The target is an SseB protein N-terminal domain-containing protein from an Actinomycetes bacterium.

Target sequence: MRGYVGVSVDELEALFVSTSISIPTLFAATSEFIATHSELGEEEHEFILSMLAAEESLELREAGQGYVLAVELPNSQIKEVGADSVSIDAPISLEWIACIFLVSPDGEELTWFAIDEVPSMLPSWRK

Starting nanobody, numbered sequentially along its chain: EVQLVESGGGVVQPGGSLRLSCAASGFINSNIVLYWYRQAAGIERELIAAISGENKKLYVDSVKGRFTISRDNSENTMYLQMNSLRAEDTGLYYCARYGDYDPDTGEPPEMIWGQGTLVTVSS

Here is the predicted structure of the unmutated complex.
Amino acid sequence: MRGYVGVSVDELEALFVSTSISIPTLFAATSEFIATHSELGEEEHEFILSMLAAEESLELREAGQGYVLAVELPNSQIKEVGADSVSIDAPISLEWIACIFLVSPDGEELTWFAIDEVPSMLPSWRK
Amino acid sequence: EVQLVESGGGVVQPGGSLRLSCAASGFINSNIVLYWYRQAAGIERELIAAISGENKKLYVDSVKGRFTISRDNSENTMYLQMNSLRAEDTGLYYCARYGDYDPDTGEPPEMIWGQGTLVTVSS
Repeated sequence: MRGYVGVSVDELEALFVSTSISIPTLFAATSEFIATHSELGEEEHEFILSMLAAEESLELREAGQGYVLAVELPNSQIKEVGADSVSIDAPISLEWIACIFLVSPDGEELTWFAIDEVPSMLPSWRK
Repeated sequence: EVQLVESGGGVVQPGGSLRLSCAASGFINSNIVLYWYRQAAGIERELIAAISGENKKLYVDSVKGRFTISRDNSENTMYLQMNSLRAEDTGLYYCARYGDYDPDTGEPPEMIWGQGTLVTVSS
């Protein structure tokens, strides 16, 4: 299952240094979310969830860009905890990160980055 | 039944510009996300941009700042303005959206694709 979560630039840096991060709750296509959006396809579900995480990321910081992790979560370790969210008790491994979204300060645009691109971009993403 | 038709592809020199259009035969409501994909030779189709009915946009890094996605729901049309084109932008460009949900089958909607428009960036 793919989860989406807003993070700070500091959390993003820590993920690459420590190779894991503790994030208890992520946005995801739960059974209830899919039932509520049954007329939409999988990519549209992921777009909506990515934008929810983008809004979360902008609330986590004072100004500037937001950051979203897209995480391939092990199904055996997750629990549905809301209409559009799941919980995981274990740390999220860097190996599970599918991609990173950069969120424009106004929340209107996402920029997709492959995980391999992120370490070289981090210095420029700082305020 | 929704049909998608791309246009605006062609041959252009590096640094040039093209504007792609995607005409849809069906109604495009505010809930529908519209997508641009591209396919270079020997590579699977890759998403390059998307736009929601609320004008929220997604780009891949390689096109950010050079390409602009837009939509005009009154004309059932999506656009991709491509500036500062590079040789690596060469490929078939597809517009896409999910098809309408059919309650009679109960199956999840599937992606509907246009036929593609060829963009060639060469000196």

All structures and shifts in binding described here are computed by a model, not measured.

Where does the Y35R+L58G design land relative to the starting nanobody?

Prediction: Far below it. Binder Tyr35 in CDR1 lies against the target's Glu43 and Glu44 and hydrogen bonds to the Glu44 backbone, while Leu58 in CDR2 nestles against the target's Phe47, Phe101 and Leu110. The altered nanobody cannot be placed reliably. Glycine plausibly leaves that hydrophobic patch uncovered, but either change could be responsible. The starting nanobody remains the current lead.

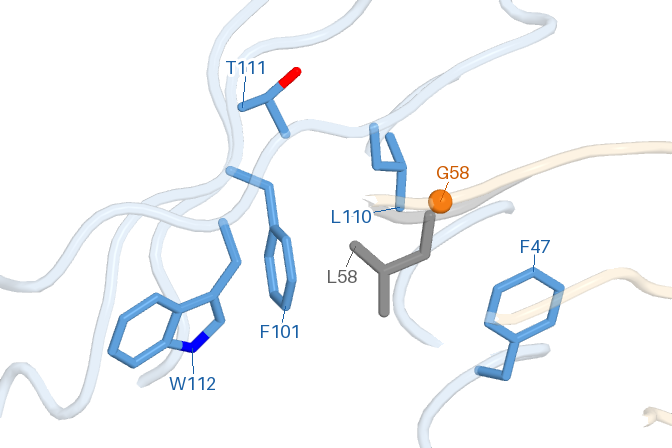
L58G is overlaid on the earlier pose, with the old residue gray, the new one orange, and target residues including Phe47, Phe101 and Leu110 blue. Each close-up shows one of several predicted models, with close polar atoms joined by dashes; a bond that most other predictions lack is treated as absent in the text.

What's the effect of K56R on binding?

Prediction: Negative, and strongly so. Lys56 in CDR2 rests against the target's Phe47 and Met51 and forms a salt bridge with its Glu108. Arginine preserves the charge, yet no dependable binding mode emerges, suggesting that its broad, flat tip fits this site poorly.

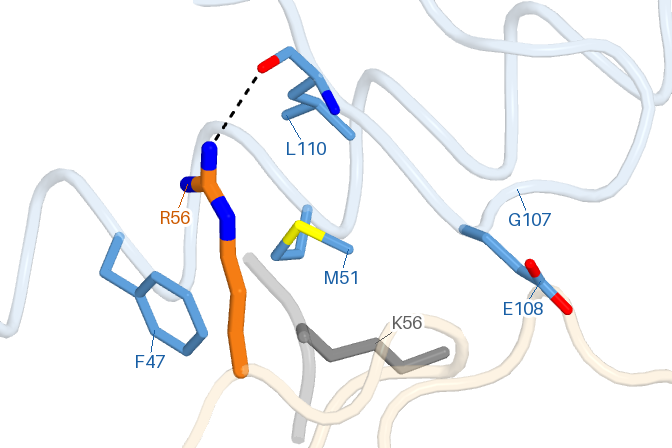
K56R is shown with target Phe47, Met51 and Glu108.

True or false: relative to the current lead, N31L+P109M would favor binding.

Prediction: False; it would heavily disfavor binding. Asn31 in CDR1 has no lasting contact, whereas Pro109 in CDR3 sits against the target's Glu39 and Leu40. The new design's placement is uncertain. Trading rigid proline for flexible methionine may loosen the loop, though a cost from N31L cannot be excluded.

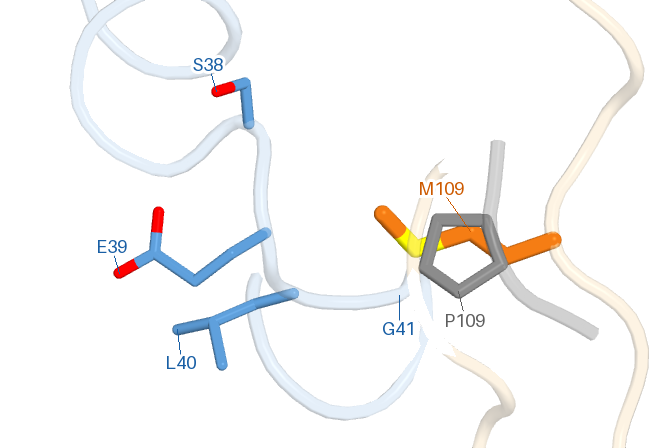
P109M appears beside the target loop from Ser38 to Gly41.

Which direction does binding move with K56R+Y98H?

Prediction: Sharply downward. Tyr98 in CDR3 covers the target's Gly41, Glu43 and Glu44, where a loop enters a helix, and hydrogen bonds to the Glu43 backbone. The model finds no convincing arrangement for this design. K56R is damaging by itself, so this pair says little about histidine.

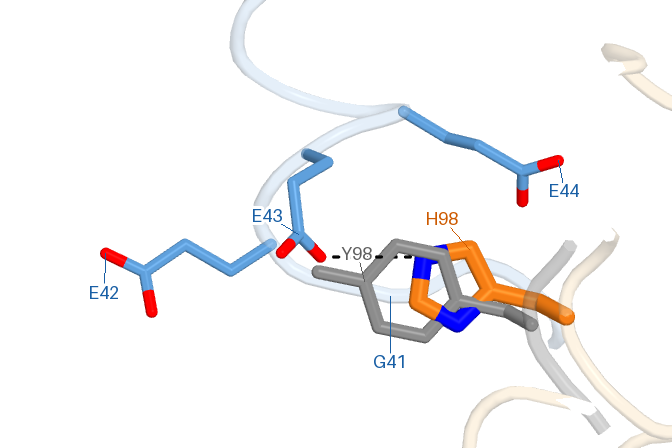
Y98H is shown with target Gly41 through Glu44.

True or false: L58F+Y59R would boost the nanobody's affinity.

Prediction: False; affinity falls steeply. Binder Leu58 occupies the hydrophobic patch, and its neighbor Tyr59 makes backbone hydrogen bonds with Leu110 and Trp112 on a target strand. No trustworthy complex results from replacing them. Phenylalanine may crowd the patch, or arginine may indirectly unsettle the backbone pairing.

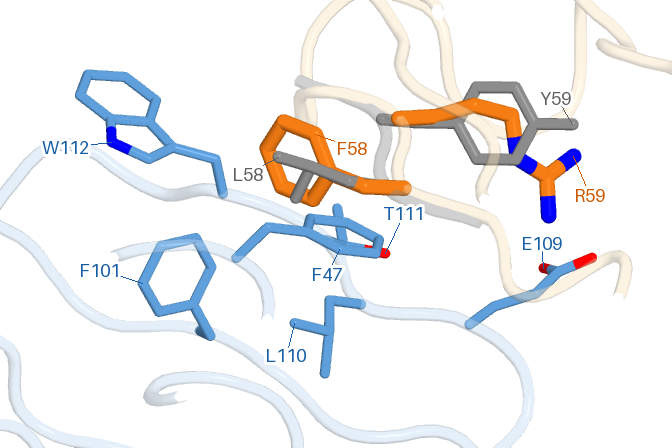
L58F+Y59R is overlaid on the earlier pose near target Phe47, Phe101, Leu110 and Trp112.

Would you keep the Y101W design or drop it?

Prediction: Drop it; binding suffers badly. In CDR3, tryptophan touches the target's Ser38 and Glu39 just as Tyr101 does. Elsewhere, binder Pro109 gains contact with target Gly41, and binder Tyr35 stops packing against target Glu44. These modest differences do not explain so large a loss.

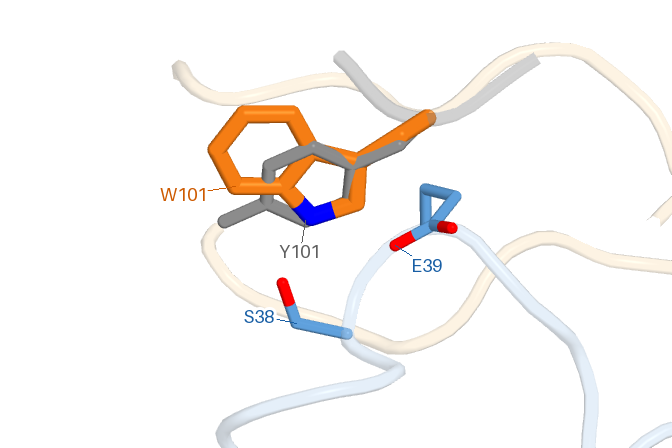
Y101W appears with target Ser38 and Glu39.

Where does K56R+L58I land relative to the current lead?

Prediction: Far below it. Both CDR2 changes look conservative, retaining a positive charge for target Glu108 and a hydrophobic side chain for target Phe101 and Leu110. Even so, the nanobody has no well-defined position. K56R could account for this, leaving isoleucine's own effect unknown.

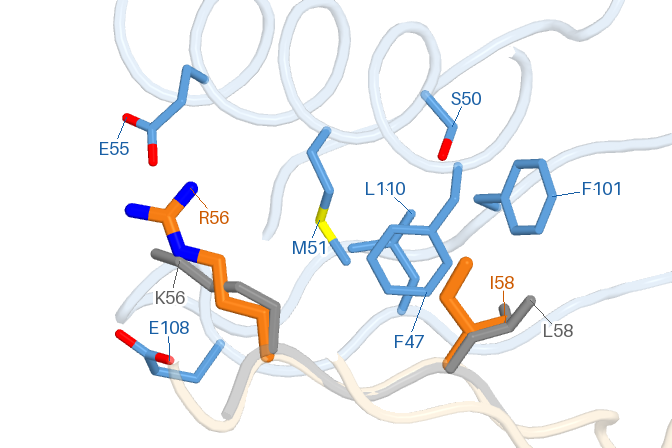
K56R+L58I is shown with target Phe47, Met51, Phe101, Glu108 and Leu110.

What's the effect of Y98H alone on binding?

Prediction: Negative, by a wide margin. His98 in the binder still touches target Glu44, but loses tyrosine's contacts with Gly41 and Glu43, including the hydrogen bond to the backbone. The smaller ring probably cannot span this part of the target.

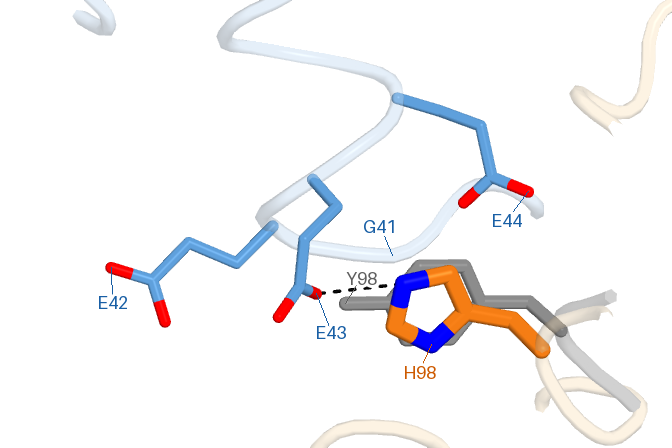
Y98H appears beside target Gly41, Glu42, Glu43 and Glu44.

True or false: relative to the current lead, N55G+E110I would favor binding.

Prediction: True. Position 55 in CDR2 only grazes target Glu108, and position 110 in CDR3 has no persistent contact, before or after. Binder Lys64 even loses its hydrogen bond to target Thr111, so the contacts do not explain the gain. Glycine might ease a turn, or removing glutamate might reduce repulsion from the acidic target. Both changes carry forward in the current lead.

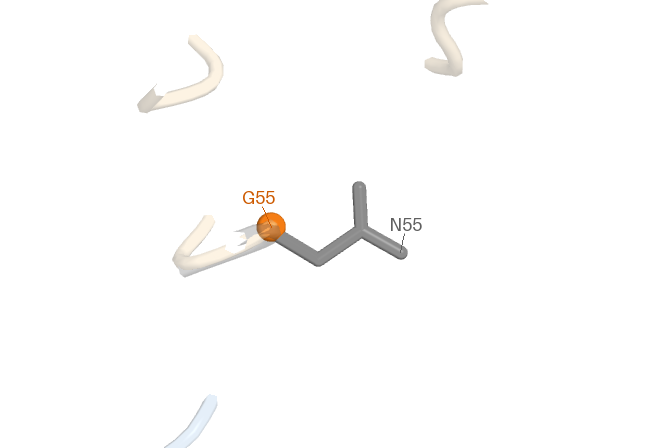
N55G is shown with no target residue near enough to draw.

Which way does binding move with K56R+Y98D?

Prediction: Steeply downward. In the current lead, Lys56 pairs with target Glu108, and Tyr98 lies over target Glu43 and Glu44. Their replacements' contacts cannot be assigned with confidence. Beyond the cost of K56R, aspartate would bring a short, negative side chain to an already negative surface.

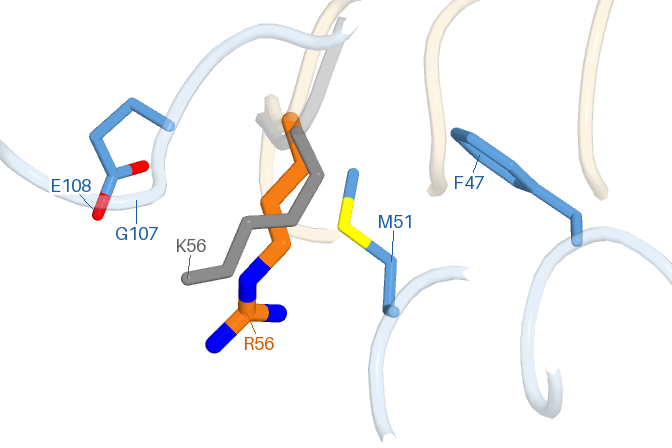
K56R is overlaid on the earlier pose near target Phe47, Met51, Gly107 and Glu108.

True or false: I32R+Y98H would boost affinity for the target.

Prediction: False; affinity drops greatly. Ile32 in CDR1 only brushes target Glu44, and arginine could in principle form a salt bridge there. The model, however, settles on no clear complex. Whatever arginine contributes, it does not rescue a design carrying Y98H.

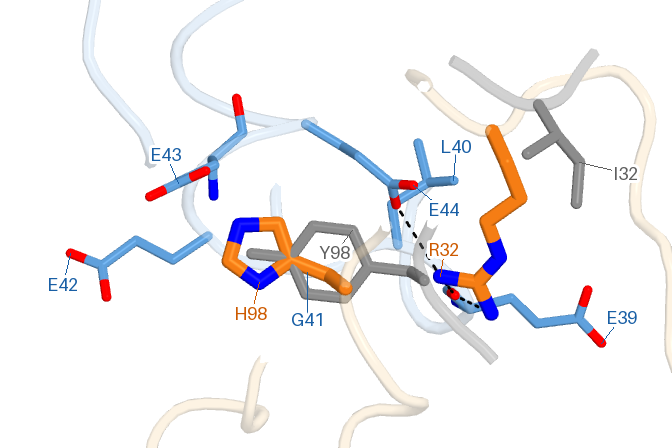
I32R+Y98H appears with target Glu39 through Glu44.

Would you keep the S52D design or drop it?

Prediction: Keep it; binding improves. Serine and aspartate at this CDR2 position both lie against target Phe47. With aspartate, binder Ala50 regains contact with that ring, and binder Lys64 recovers its hydrogen bond to target Thr111. Aspartate finds no charged partner on the target, so it may help indirectly by adjusting how the loop sits. S52D joins the current lead.

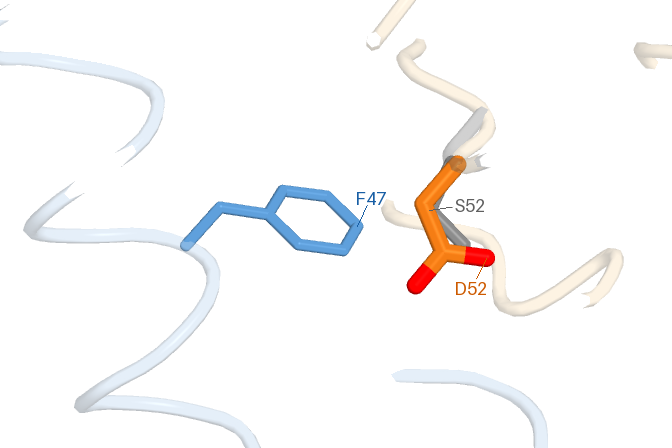
S52D is shown beside target Phe47.

Where does the I32H design land relative to the current lead?

Prediction: Above it. Where isoleucine makes only glancing contact, binder His32 both presses against target Glu44 and hydrogen bonds to it. A compact ring able to donate a hydrogen bond likely suits this acidic spot better than a hydrocarbon does. I32H is carried forward.

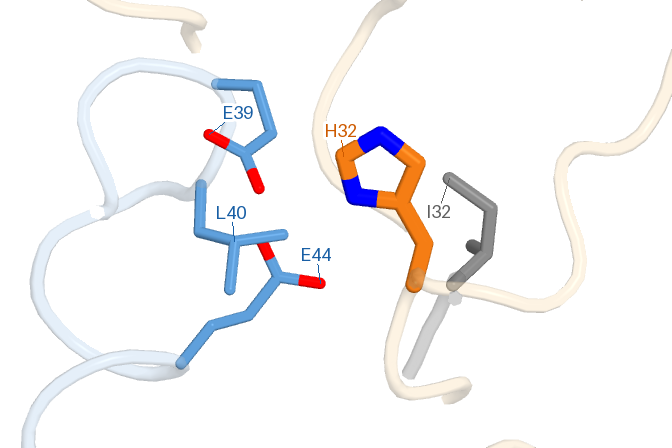
I32H appears with target Glu39, Leu40 and Glu44.

What's the effect of H32R on binding?

Prediction: Negative, and severely so. The change removes the histidine that bonds to target Glu44, and the nanobody's position becomes uncertain. Arginine can also donate hydrogen bonds, so size and geometry seem to matter more here than an opposite charge.

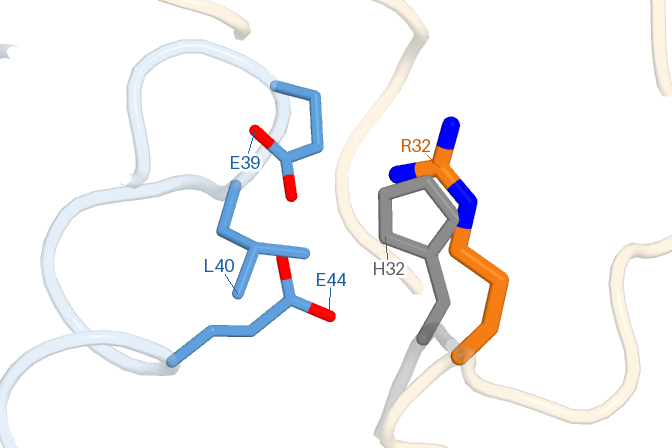
H32R is overlaid on the earlier pose near target Glu39, Leu40 and Glu44.

True or false: relative to the current lead, H32R+Y98D would favor binding.

Prediction: False; it would greatly disfavor binding. The nanobody shifts, and its Arg32 touches target Leu40 and forms a salt bridge with Glu44. Binder Asp98 contacts target Gly41 and Glu44 and hydrogen bonds to the Glu44 backbone, but loses tyrosine's hold on Glu43 and puts negative charge near both glutamates. That repulsion may contribute, although H32R is also costly alone.

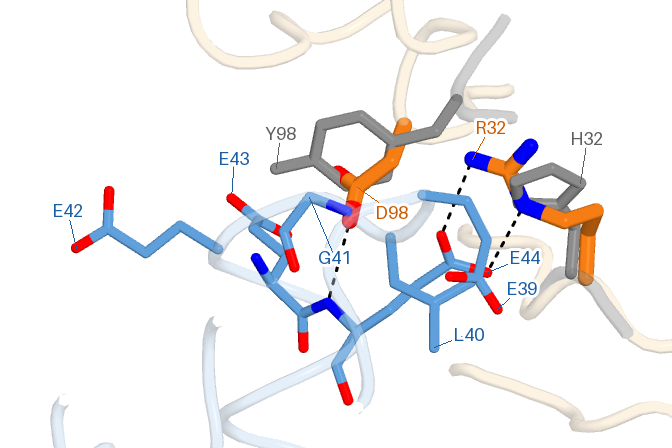
H32R+Y98D is shown with target Glu39 through Glu44.

Which direction does binding move with Y98R?

Prediction: Far downward. A positive side chain might seem a match for the target's Glu43 and Glu44, yet the design yields no reliable binding mode. Arginine probably cannot reproduce the way tyrosine covers this surface while bonding to the target backbone.

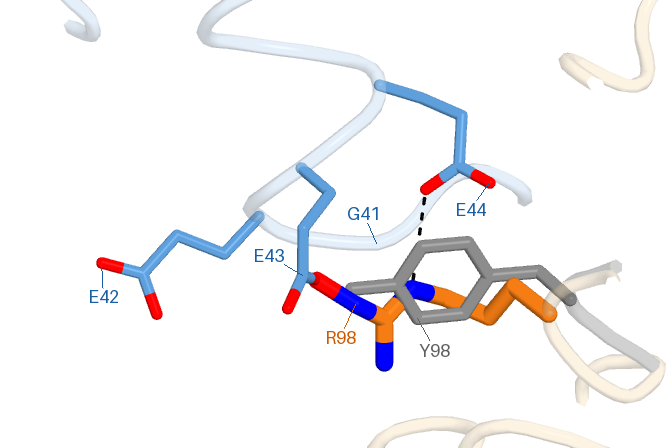
Y98R appears beside target Gly41 through Glu44.

The best design overall carries I32H+S52D+N55G+E110I. It is predicted to bind far better than the starting nanobody, and its interface is modelled with confidence.

Final sequence: EVQLVESGGGVVQPGGSLRLSCAASGFINSNHVLYWYRQAAGIERELIAAIDGEGKKLYVDSVKGRFTISRDNSENTMYLQMNSLRAEDTGLYYCARYGDYDPDTGEPPIMIWGQGTLVTVSS

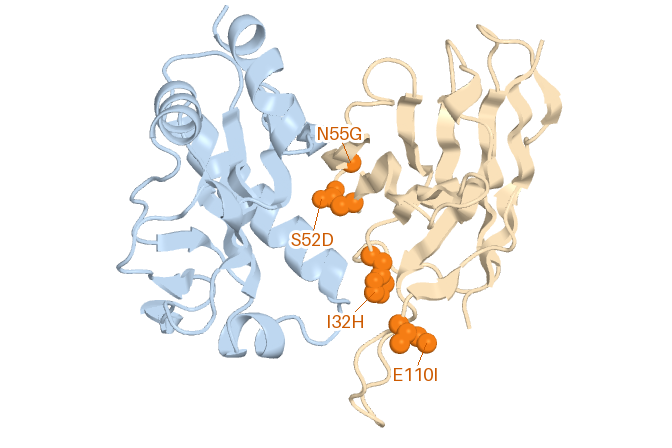
The final complex shows the target in pale blue and the nanobody in pale orange, with changed side chains as orange spheres.

The predictions favor a binder that engages two regions. At the target's acidic stretch from Ser38 to Glu44, they prefer polar rings: histidine at binder position 32 and tyrosine at 98 and 101, with Pro109 alongside. At the target strand around Leu110 and Trp112, binder residues 57, 59 and 61 supply backbone hydrogen bonds, Leu58 covers the hydrophobic patch, and Lys56 and Lys64 meet target Glu108 and Glu109, respectively. Binder Asp52 is favored next to target Phe47, and N55G+E110I helps as a pair for reasons that remain unclear.

The predictions argue against adding arginine simply because the target is acidic, since it fares poorly on its own at binder positions 32, 56 and 98. They also disfavor histidine at 98 and tryptophan at 101. Retaining the binder's Tyr35, Leu58, Tyr59 and Pro109 is prudent, though the evidence for those comes only from paired changes.